Scientist: The target is a C4-type zinc ribbon domain-containing protein from Deinococci: MLQRLTEVQEFDLAVDGLEAERAQVPQELTDLAERVKSLEARTSRKDLEVAELRRKVEANEQELKAMSERRKSASDSALRAASAKEASQYQNQELQMAARAQELEEDTLPLMQALEDASAEADALHAELDGLLPTLGEMQQAEVERVAGLDARIVDTRKLRDALAVSVDAPLLKQYEQVRRSRKGLGVVQIVDNAKCGGCNVKLPLHVVQKVRSGAGITRCSNCGRILMTPPPAPAA

The starting design is a 70-residue minibinder: MTEGEREAERERQIAEYEAQIAPLEVELAEIEAEMARTPPSDPERNARLRQRRKNVKIEIFRLELRIIMA

The predicted pose of the binder on its target:
């Protein structure tokens, strides 16, 4: 009777242990994944900084090149001018472009240095990330395999449990399952220390203990609701 | 010196600067092609190539300024 239920509980506790083991992700994997995630974020931000600096430097380089072409055109036009006023207008255009070009130098050289510094930092971040990714991939694959192995054992253990549970009285099994869900997986327990519930350790009334010992019917702890049974007899001395 | 002689000297200076830029633009293209072929796992080579690229770009930039100011 209750012996079959204790065997079912042994399978249920084994499943509980496998599920607890399954839930324990190795700390080394969790730490590495977080480190990689943080490093990916830093790398992305630095890549964006490099791209913006490159855009600014290239725009200024293109502007300077276009200005030197326009300056040559303005110088040629000043030589061909039909009047002193026209020649002066072209020469003034030359001076304005030379002033702008000097401003571009002052603006662009610091950007070229900043671009080099940011590019070096981006390369270092990418190198660090590339060094970690294979190890993370190996740990992630090992985790997939670990979980798959535990899931297979859980399925097999549940099959054995369910086969045995067919031989348990259906109302009794239902009571056991309800109790174990809220009682740390223990739906049936022995009386311990001559008069205590083996699950919650509360002292049982004498009439409850006597009823369990008589073997007549099903008796539950009045405090936690667990199904009570007597311990097996001590081995002969 | 006559006005024509001064303009001829400016044209010679500009042509000299342009002649210096041409091989630097070739070198820049070669550096960028080599960087495109360099794997990220070789950071020392990448750092050397970036430094060379920066130096070449600065030289070109300064020569363009000399052309404008000539």
């Amino acid at each position: 009777m209750l012996q079959r239920l204790t065997e079912v509980q042994e399978f249920d506790l084994a499943v509980d242990g496998l599920e607890a083991e399954r839930a324990q992700v190795p700390q080394e994997l969790t730490d590495l994944a977080e480190r990689v995630k943080s490093l990916e974020a830093r790398t992305s931000r630095k890549d964006l900084e490099v791209a913006e600096l490159r855009r600014k430097v290239e725009a200024n380089e293109q502007e300077l090149k276009a200005m030197s072409e326009r300056r040559k055109s303005a110088s040629d036009s000043a030589l061909r001018a039909a009047s002193a006023k026209e020649a002066s207008q072209y020469q003034n255009q030359e001076l304005q472009m030379a002033a702008r070009a000097q401003e571009l130098e002052e603006d662009t050289l610091p950007l070229m240095q900043a671009l080099e510094d940011a590019s070096a930092e981006a390369d270092a971040l990418h190198a660090e990330l590339d060094g970690l990714l294979p190890t993370l991939g190996e740990m992630q694959q090992a985790e997939v395999e670990r979980v798959a192995g535990l899931d297979a054992r859980i399925v097999d253990t549940r099959k054995l449990r369910d086969a045995l549970a067919v031989s348990v009285d259906a109302p009794l099994l239902k009571q056991y399952e309800q109790v174990r869900r809220s009682r740390k997986g223990l739906g049936v327990v022995q009386i311990v220390d001559n008069a205590k519930c083996g699950g919650c350790n509360v002292k049982l009334p004498l009439h409850v203990v006597q009823k369990v010992r008589s073997g007549a019917g099903i008796t539950r702890c009045s405090n936690c609701g667990r199904i009570l049974m007597t311990p097996p007899p001590a081995p002969a001395a | 010196m006559t006005e024509g002689e001064r303009e001829a000297e400016r044209e010679r200076q500009i042509a000299e600067y342009e002649a210096q830029i041409a091989p630097l633009e070739v070198e820049l293209a070669e550096i960028e092609a080599e960087m495109a072929r360099t794997p990220p796992s070789d950071p020392e080579r990448n750092a050397r190539l970036r430094q060379r690229r920066k130096n070449v770009k600065i030289e070109i930039f300064r020569l363009e300024l000399r052309i404008i100011m000539a």

How does it sit?

Colleague: The structures and binding outcomes here are computational estimates, and none has been measured. The binder's second helix lies along the target's helices. Its Ile58, Phe61, Leu65 and Ile68 cover a largely nonpolar strip that includes target Leu64, Met67, Ala101, Leu109 and Met112. Farther along, binder Arg50 forms salt bridges with target Glu116 and Asp123.

Scientist: The first step combines P43V, Q51R and I58E. Binder Pro43 has no lasting contact, Gln51 grazes target Glu116, and Ile58 rests on target Leu109 and Met112. What happens?

Colleague: Predicted affinity falls sharply, and no reliable pose emerges. Burying a charge at position 58 is a plausible cause, though the mutations aren't separated.

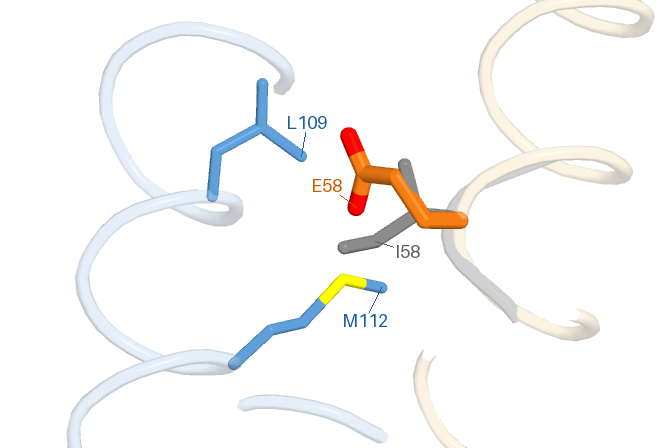
I58E overlaid on the baseline pose, with the old side chain gray, the new one orange, and target Leu109 and Met112 blue. Throughout, dashed lines are the polar contacts of just the one model drawn; the text counts only contacts that most of the models share.

Scientist: What about K57H? The lysine forms a salt bridge with target Glu61.

Colleague: Computed binding holds level, so the baseline stays. Histidine hydrogen-bonds to target Glu61 and touches Met112, perhaps compensating for the lost bridge.

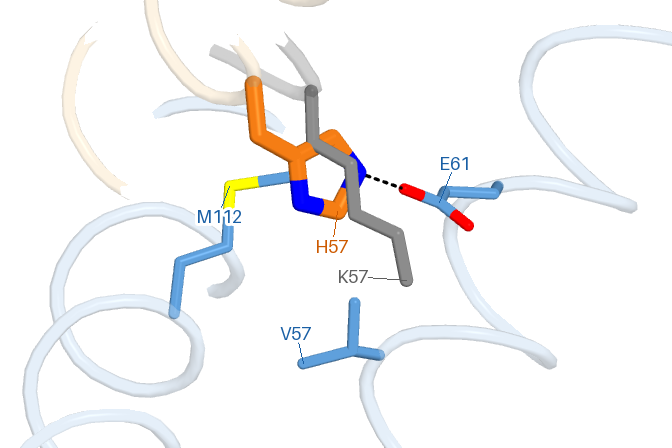
K57H beside target Val57, Glu61 and Met112.

Scientist: And E25M, I58D and E64K? Binder Glu25 pairs with target Lys65, Ile58 covers target Leu109 and Met112, and Glu64 touches target Leu64 and hydrogen-bonds to Ser68.

Colleague: This variant is predicted to bind worse, and its placement is uncertain. Again I suspect a carboxylate facing nonpolar side chains at 58, but the other mutations could contribute.

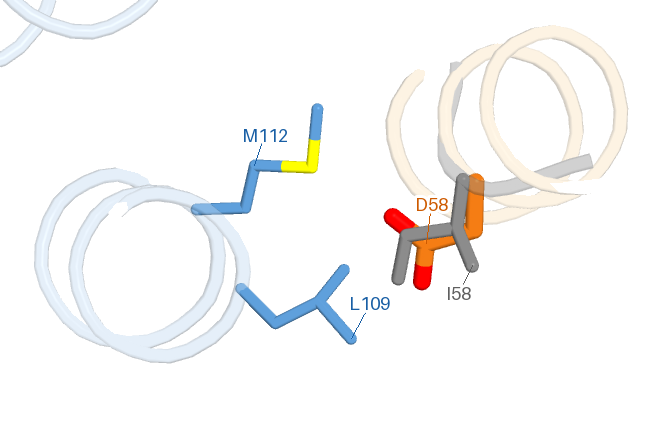
I58D overlaid on the baseline pose near target Leu109 and Met112.

Scientist: Binder Glu7 leans on target Leu79. What does E7Q do?

Colleague: It is predicted to be harmless, without a gain. Glutamine keeps that contact, which apparently doesn't need a charge.

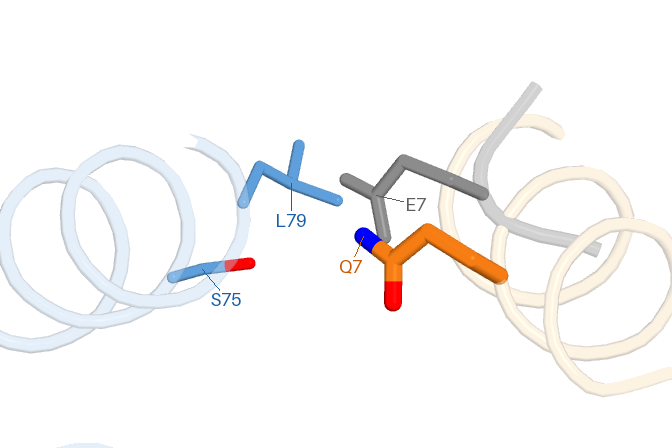
E7Q with target Ser75 and Leu79.

Scientist: Next come E7L, P40E and L65P. Binder Glu7 meets target Leu79, Pro40 sits in a loop without steady contact, and Leu65 touches target Ala101 and Glu105.

Colleague: Computed binding goes down steeply, with no dependable pose. Proline lacks the backbone hydrogen a helix needs, so L65P may distort the binding helix, although it isn't tested alone.

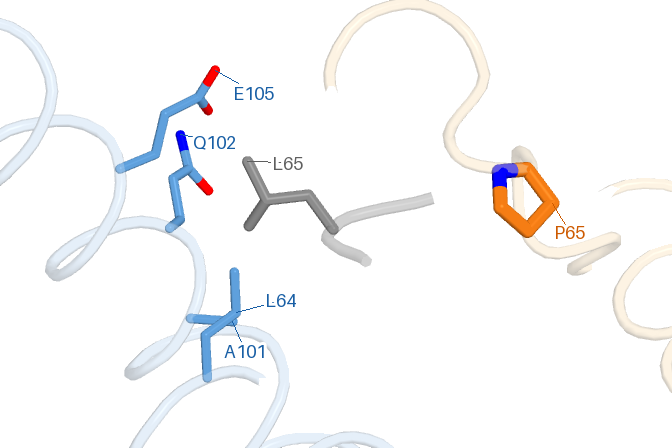
L65P overlaid on the baseline pose by target Leu64, Ala101, Gln102 and Glu105.

Scientist: Binder Ile68 nestles among target Leu64, Met67, Ser68, Ala98 and Ala101, with a backbone hydrogen bond to Arg71. How does I68F fare?

Colleague: Predicted affinity hardly moves. The ring keeps those contacts and also lies against target Arg71 and Met97. The site seems to have room for extra bulk without rewarding it.

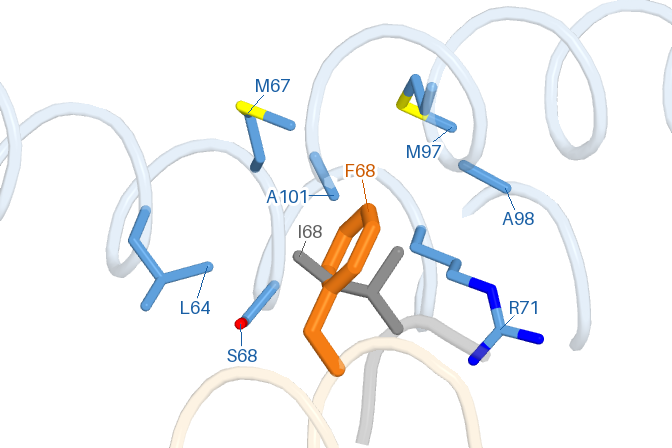
I68F among target Leu64, Met67, Arg71, Met97 and Ala101.

Scientist: What of E44P, Q51R and E64K? Binder Glu44 has no regular partner, Gln51 brushes target Glu116, and Glu64 meets target Leu64 and Ser68.

Colleague: Together they are computed to be neutral. Binder Pro44 and Arg51 make no steady contact, while Lys64 keeps target Leu64 but loses the hydrogen bond. That tolerance strengthens the suspicion that position 58 caused the earlier losses involving Q51R and E64K.

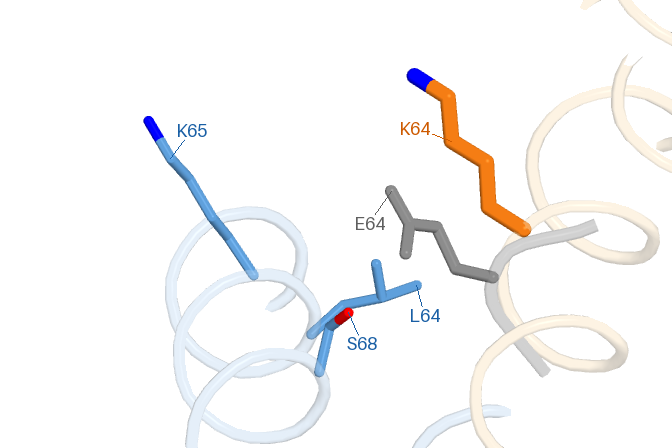
E64K near target Leu64, Lys65 and Ser68.

Scientist: And L65N, replacing the leucine against target Ala101 and Glu105?

Colleague: It is predicted to bind about as well. Asparagine touches target Leu64 and Ala101, so a smaller polar residue appears acceptable here.

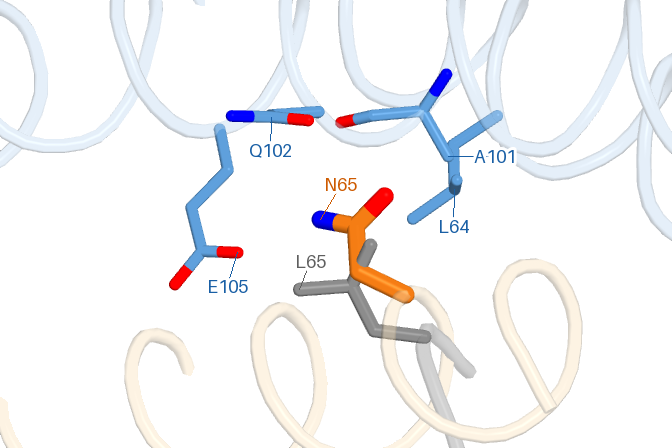
L65N with target Leu64, Ala101, Gln102 and Glu105.

Scientist: I68R changes the isoleucine lodged by target Leu64, Met67 and Ala101. What follows?

Colleague: It is predicted to be very harmful, leaving no trustworthy pose. Since phenylalanine fits, the likely problem is charge in a nonpolar site more than size.

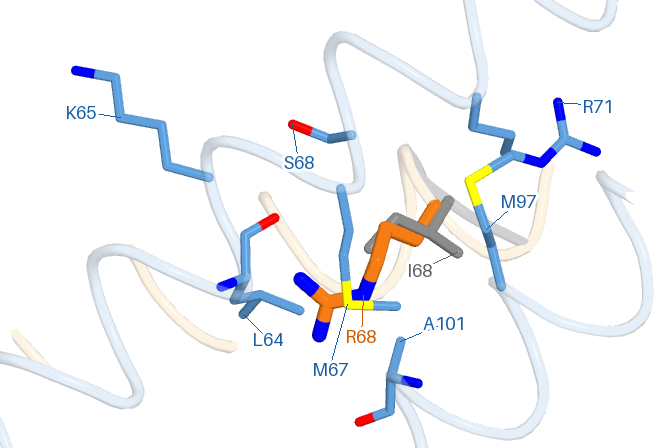
I68R overlaid on the baseline pose among target Leu64, Met67, Arg71, Met97 and Ala101.

Scientist: How about E7I, at the contact with target Leu79?

Colleague: Computed binding stays much the same. Isoleucine also reaches target Ser75 and Ala78, but a few contacts elsewhere disappear, possibly offsetting that.

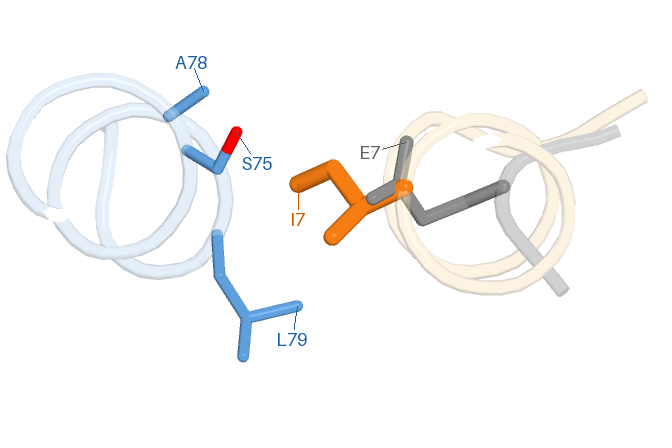
E7I beside target Ser75, Ala78 and Leu79.

Scientist: Now take R10E, K54M and I68L. Binder Arg10 pairs with target Glu94 near Arg71. Binder Lys54 hydrogen-bonds to target Gln113 and touches Glu116, and binder Ile68 fills its nonpolar site.

Colleague: The combination is computed to be unfavorable, so the starting design remains the baseline. Without a clear pose, I can't distinguish lost polar contacts from a poorer fit of leucine.

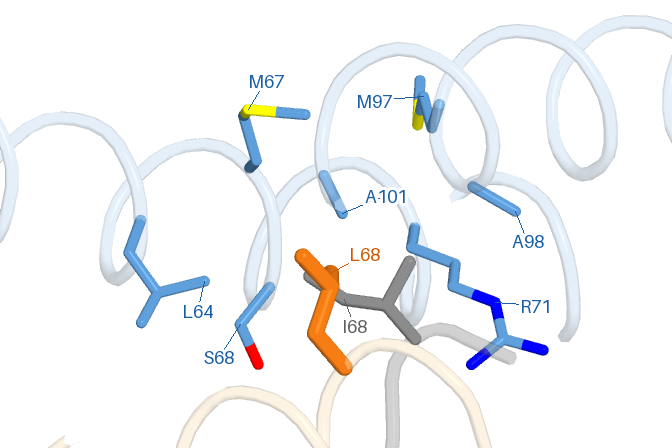
I68L among target Leu64, Met67, Ser68, Ala98 and Ala101.

Scientist: What about K57H, F61L and L65V? Binder Lys57 pairs with target Glu61. Binder Phe61 spans target Leu64, Leu104, Glu105, Thr108 and Met112, and binder Leu65 meets target Ala101 and Glu105.

Colleague: Predicted affinity rises, and this becomes the baseline. The histidine hydrogen-bonds to target Glu61 and touches Met112, the leucine sits on target Thr108, Leu109 and Met112, and the valine adds target Leu64. Smaller side chains may let the helices settle together. K57H alone changes little, and no single mutation can take the credit.

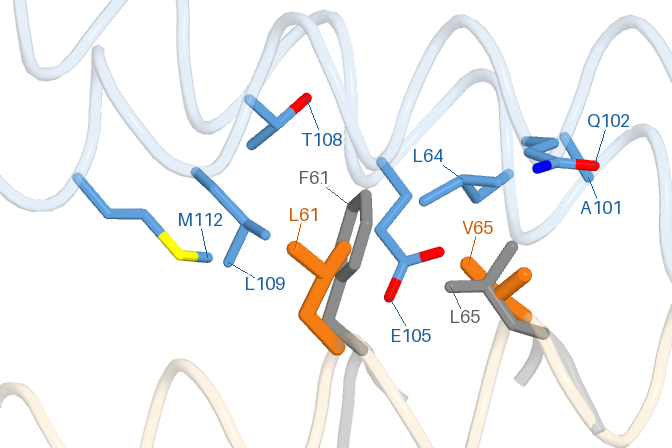
F61L and L65V with target Leu64, Ala101, Glu105, Thr108, Leu109 and Met112.

Scientist: In this baseline, binder Arg62 forms a salt bridge with target Glu105. What does R62Q do?

Colleague: Predicted affinity is essentially unchanged. Glutamine only skims target Glu105 and Leu109, suggesting the bridge is dispensable.

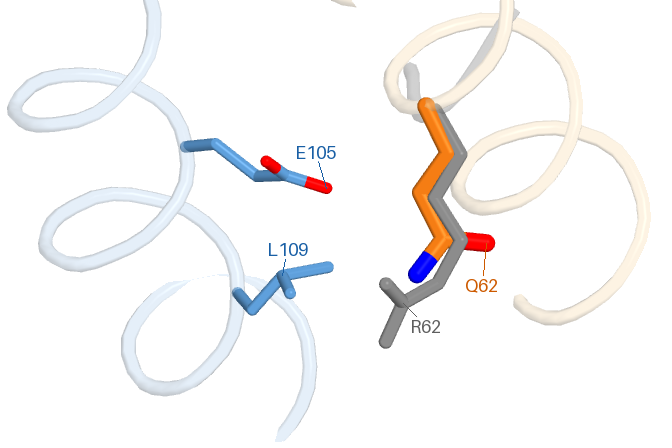
R62Q near target Glu105 and Leu109.

Scientist: And R62D, at that same bridge?

Colleague: Computed binding goes down, so the arginine stays. Aspartate puts a negative charge near target Glu105. Because glutamine is tolerated, repulsion is a likelier explanation than the missing bridge.

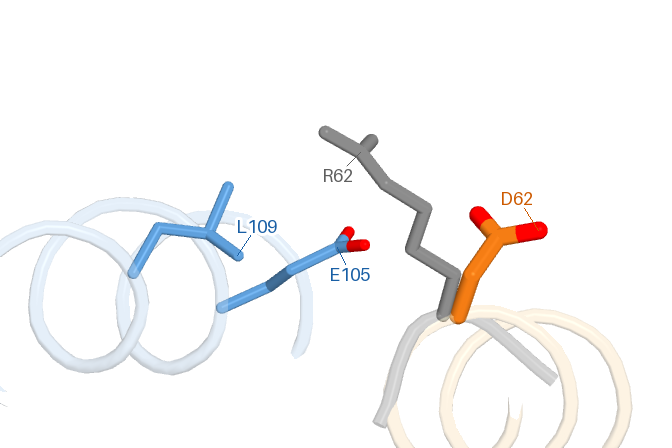
R62D near target Glu105 and Leu109.

Scientist: Binder Glu64 now has no steady contact. How does E64R fare?

Colleague: It is predicted to bind better and joins the baseline. Arginine lies against target Lys65 despite their like charges, so the contacts don't readily explain the gain.

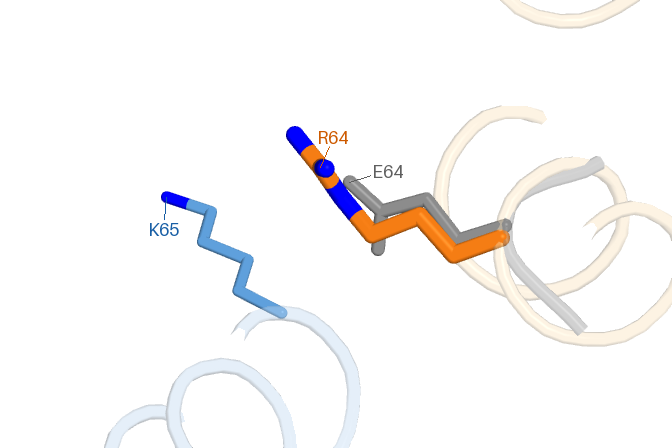
E64R beside target Lys65.

Scientist: Binder Asn46 also lacks a regular partner. What about N46R?

Colleague: This is computed to be favorable and is carried forward. The longer, positive side chain forms a salt bridge with target Asp123, probably securing that end of the helix. Elsewhere, binder Glu32, Pro40 and Met69 gain contacts with target Arg54, His126 and Gln102, respectively.

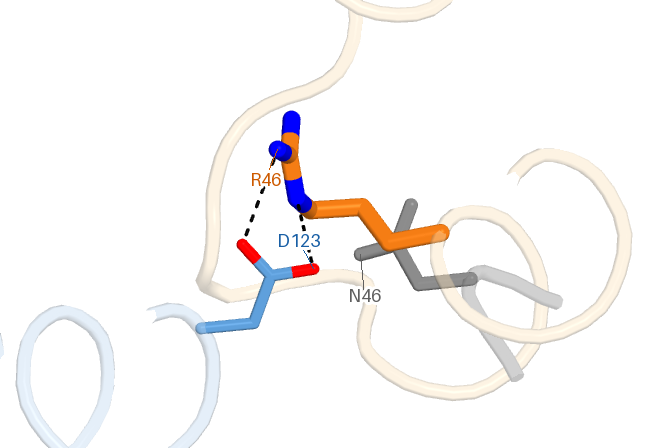
N46R beside target Asp123.

Scientist: And R64K, where the arginine rests on target Lys65?

Colleague: Computed binding barely shifts, and the baseline keeps arginine. Lysine only brushes target Leu64, so the Lys65 contact seems unnecessary.

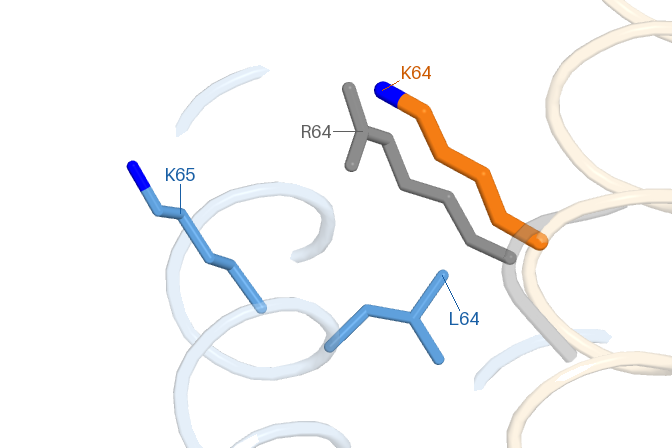
R64K with target Leu64 and Lys65.

Scientist: What of R10Q, E18R and L61I? Binder Arg10 pairs with target Glu94, Glu18 has no lasting contact, and Leu61 covers target Thr108, Leu109 and Met112.

Colleague: The set is predicted to be harmless but isn't adopted. Glutamine gives up the salt bridge, arginine hydrogen-bonds to the backbone of target Ser68, and isoleucine meets target Glu61 and Met112. Gains and losses may cancel.

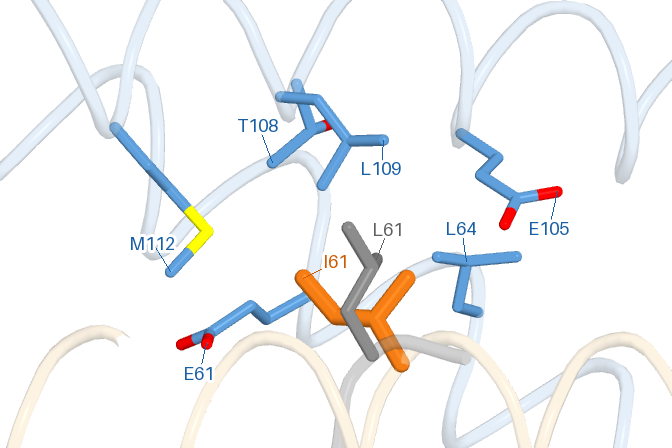
L61I among target Glu61, Thr108, Leu109 and Met112.

Scientist: Which design comes out best overall?

Colleague: The one carrying N46R, K57H, F61L, E64R and L65V, which has a confidently modelled interface and is predicted to bind far better than the start: MTEGEREAERERQIAEYEAQIAPLEVELAEIEAEMARTPPSDPERRARLRQRRKNVHIEILRLRVRIIMA

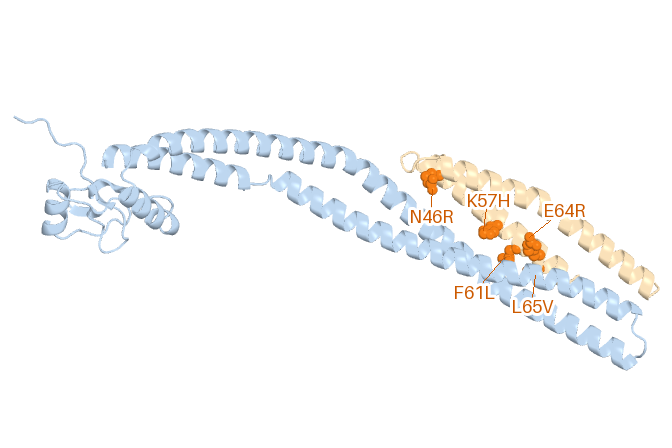
The final complex, with the target pale blue, the binder pale orange, and side chains that differ from the start as orange spheres.

Scientist: So what does this target want from a binder?

Colleague: The predictions favor a helix with nonpolar side chains at binder positions 58, 61 and 68, covering the strip from target Met112 to Met67. Isoleucine suits 58, and isoleucine or phenylalanine suits 68. Binder Leu61 is favored together with His57 and Val65, though 65 also tolerates asparagine.

Around that core, they favor arginines at binder 46 and 50, facing the acidic patch of target Asp123 and Glu116, and arginine or lysine at 64 once the core is repacked. Position 7 is permissive. They argue against arginine at 68 and aspartate at 62 and, less certainly because those mutations come in combinations, against acidic residues at 58 and proline at 65.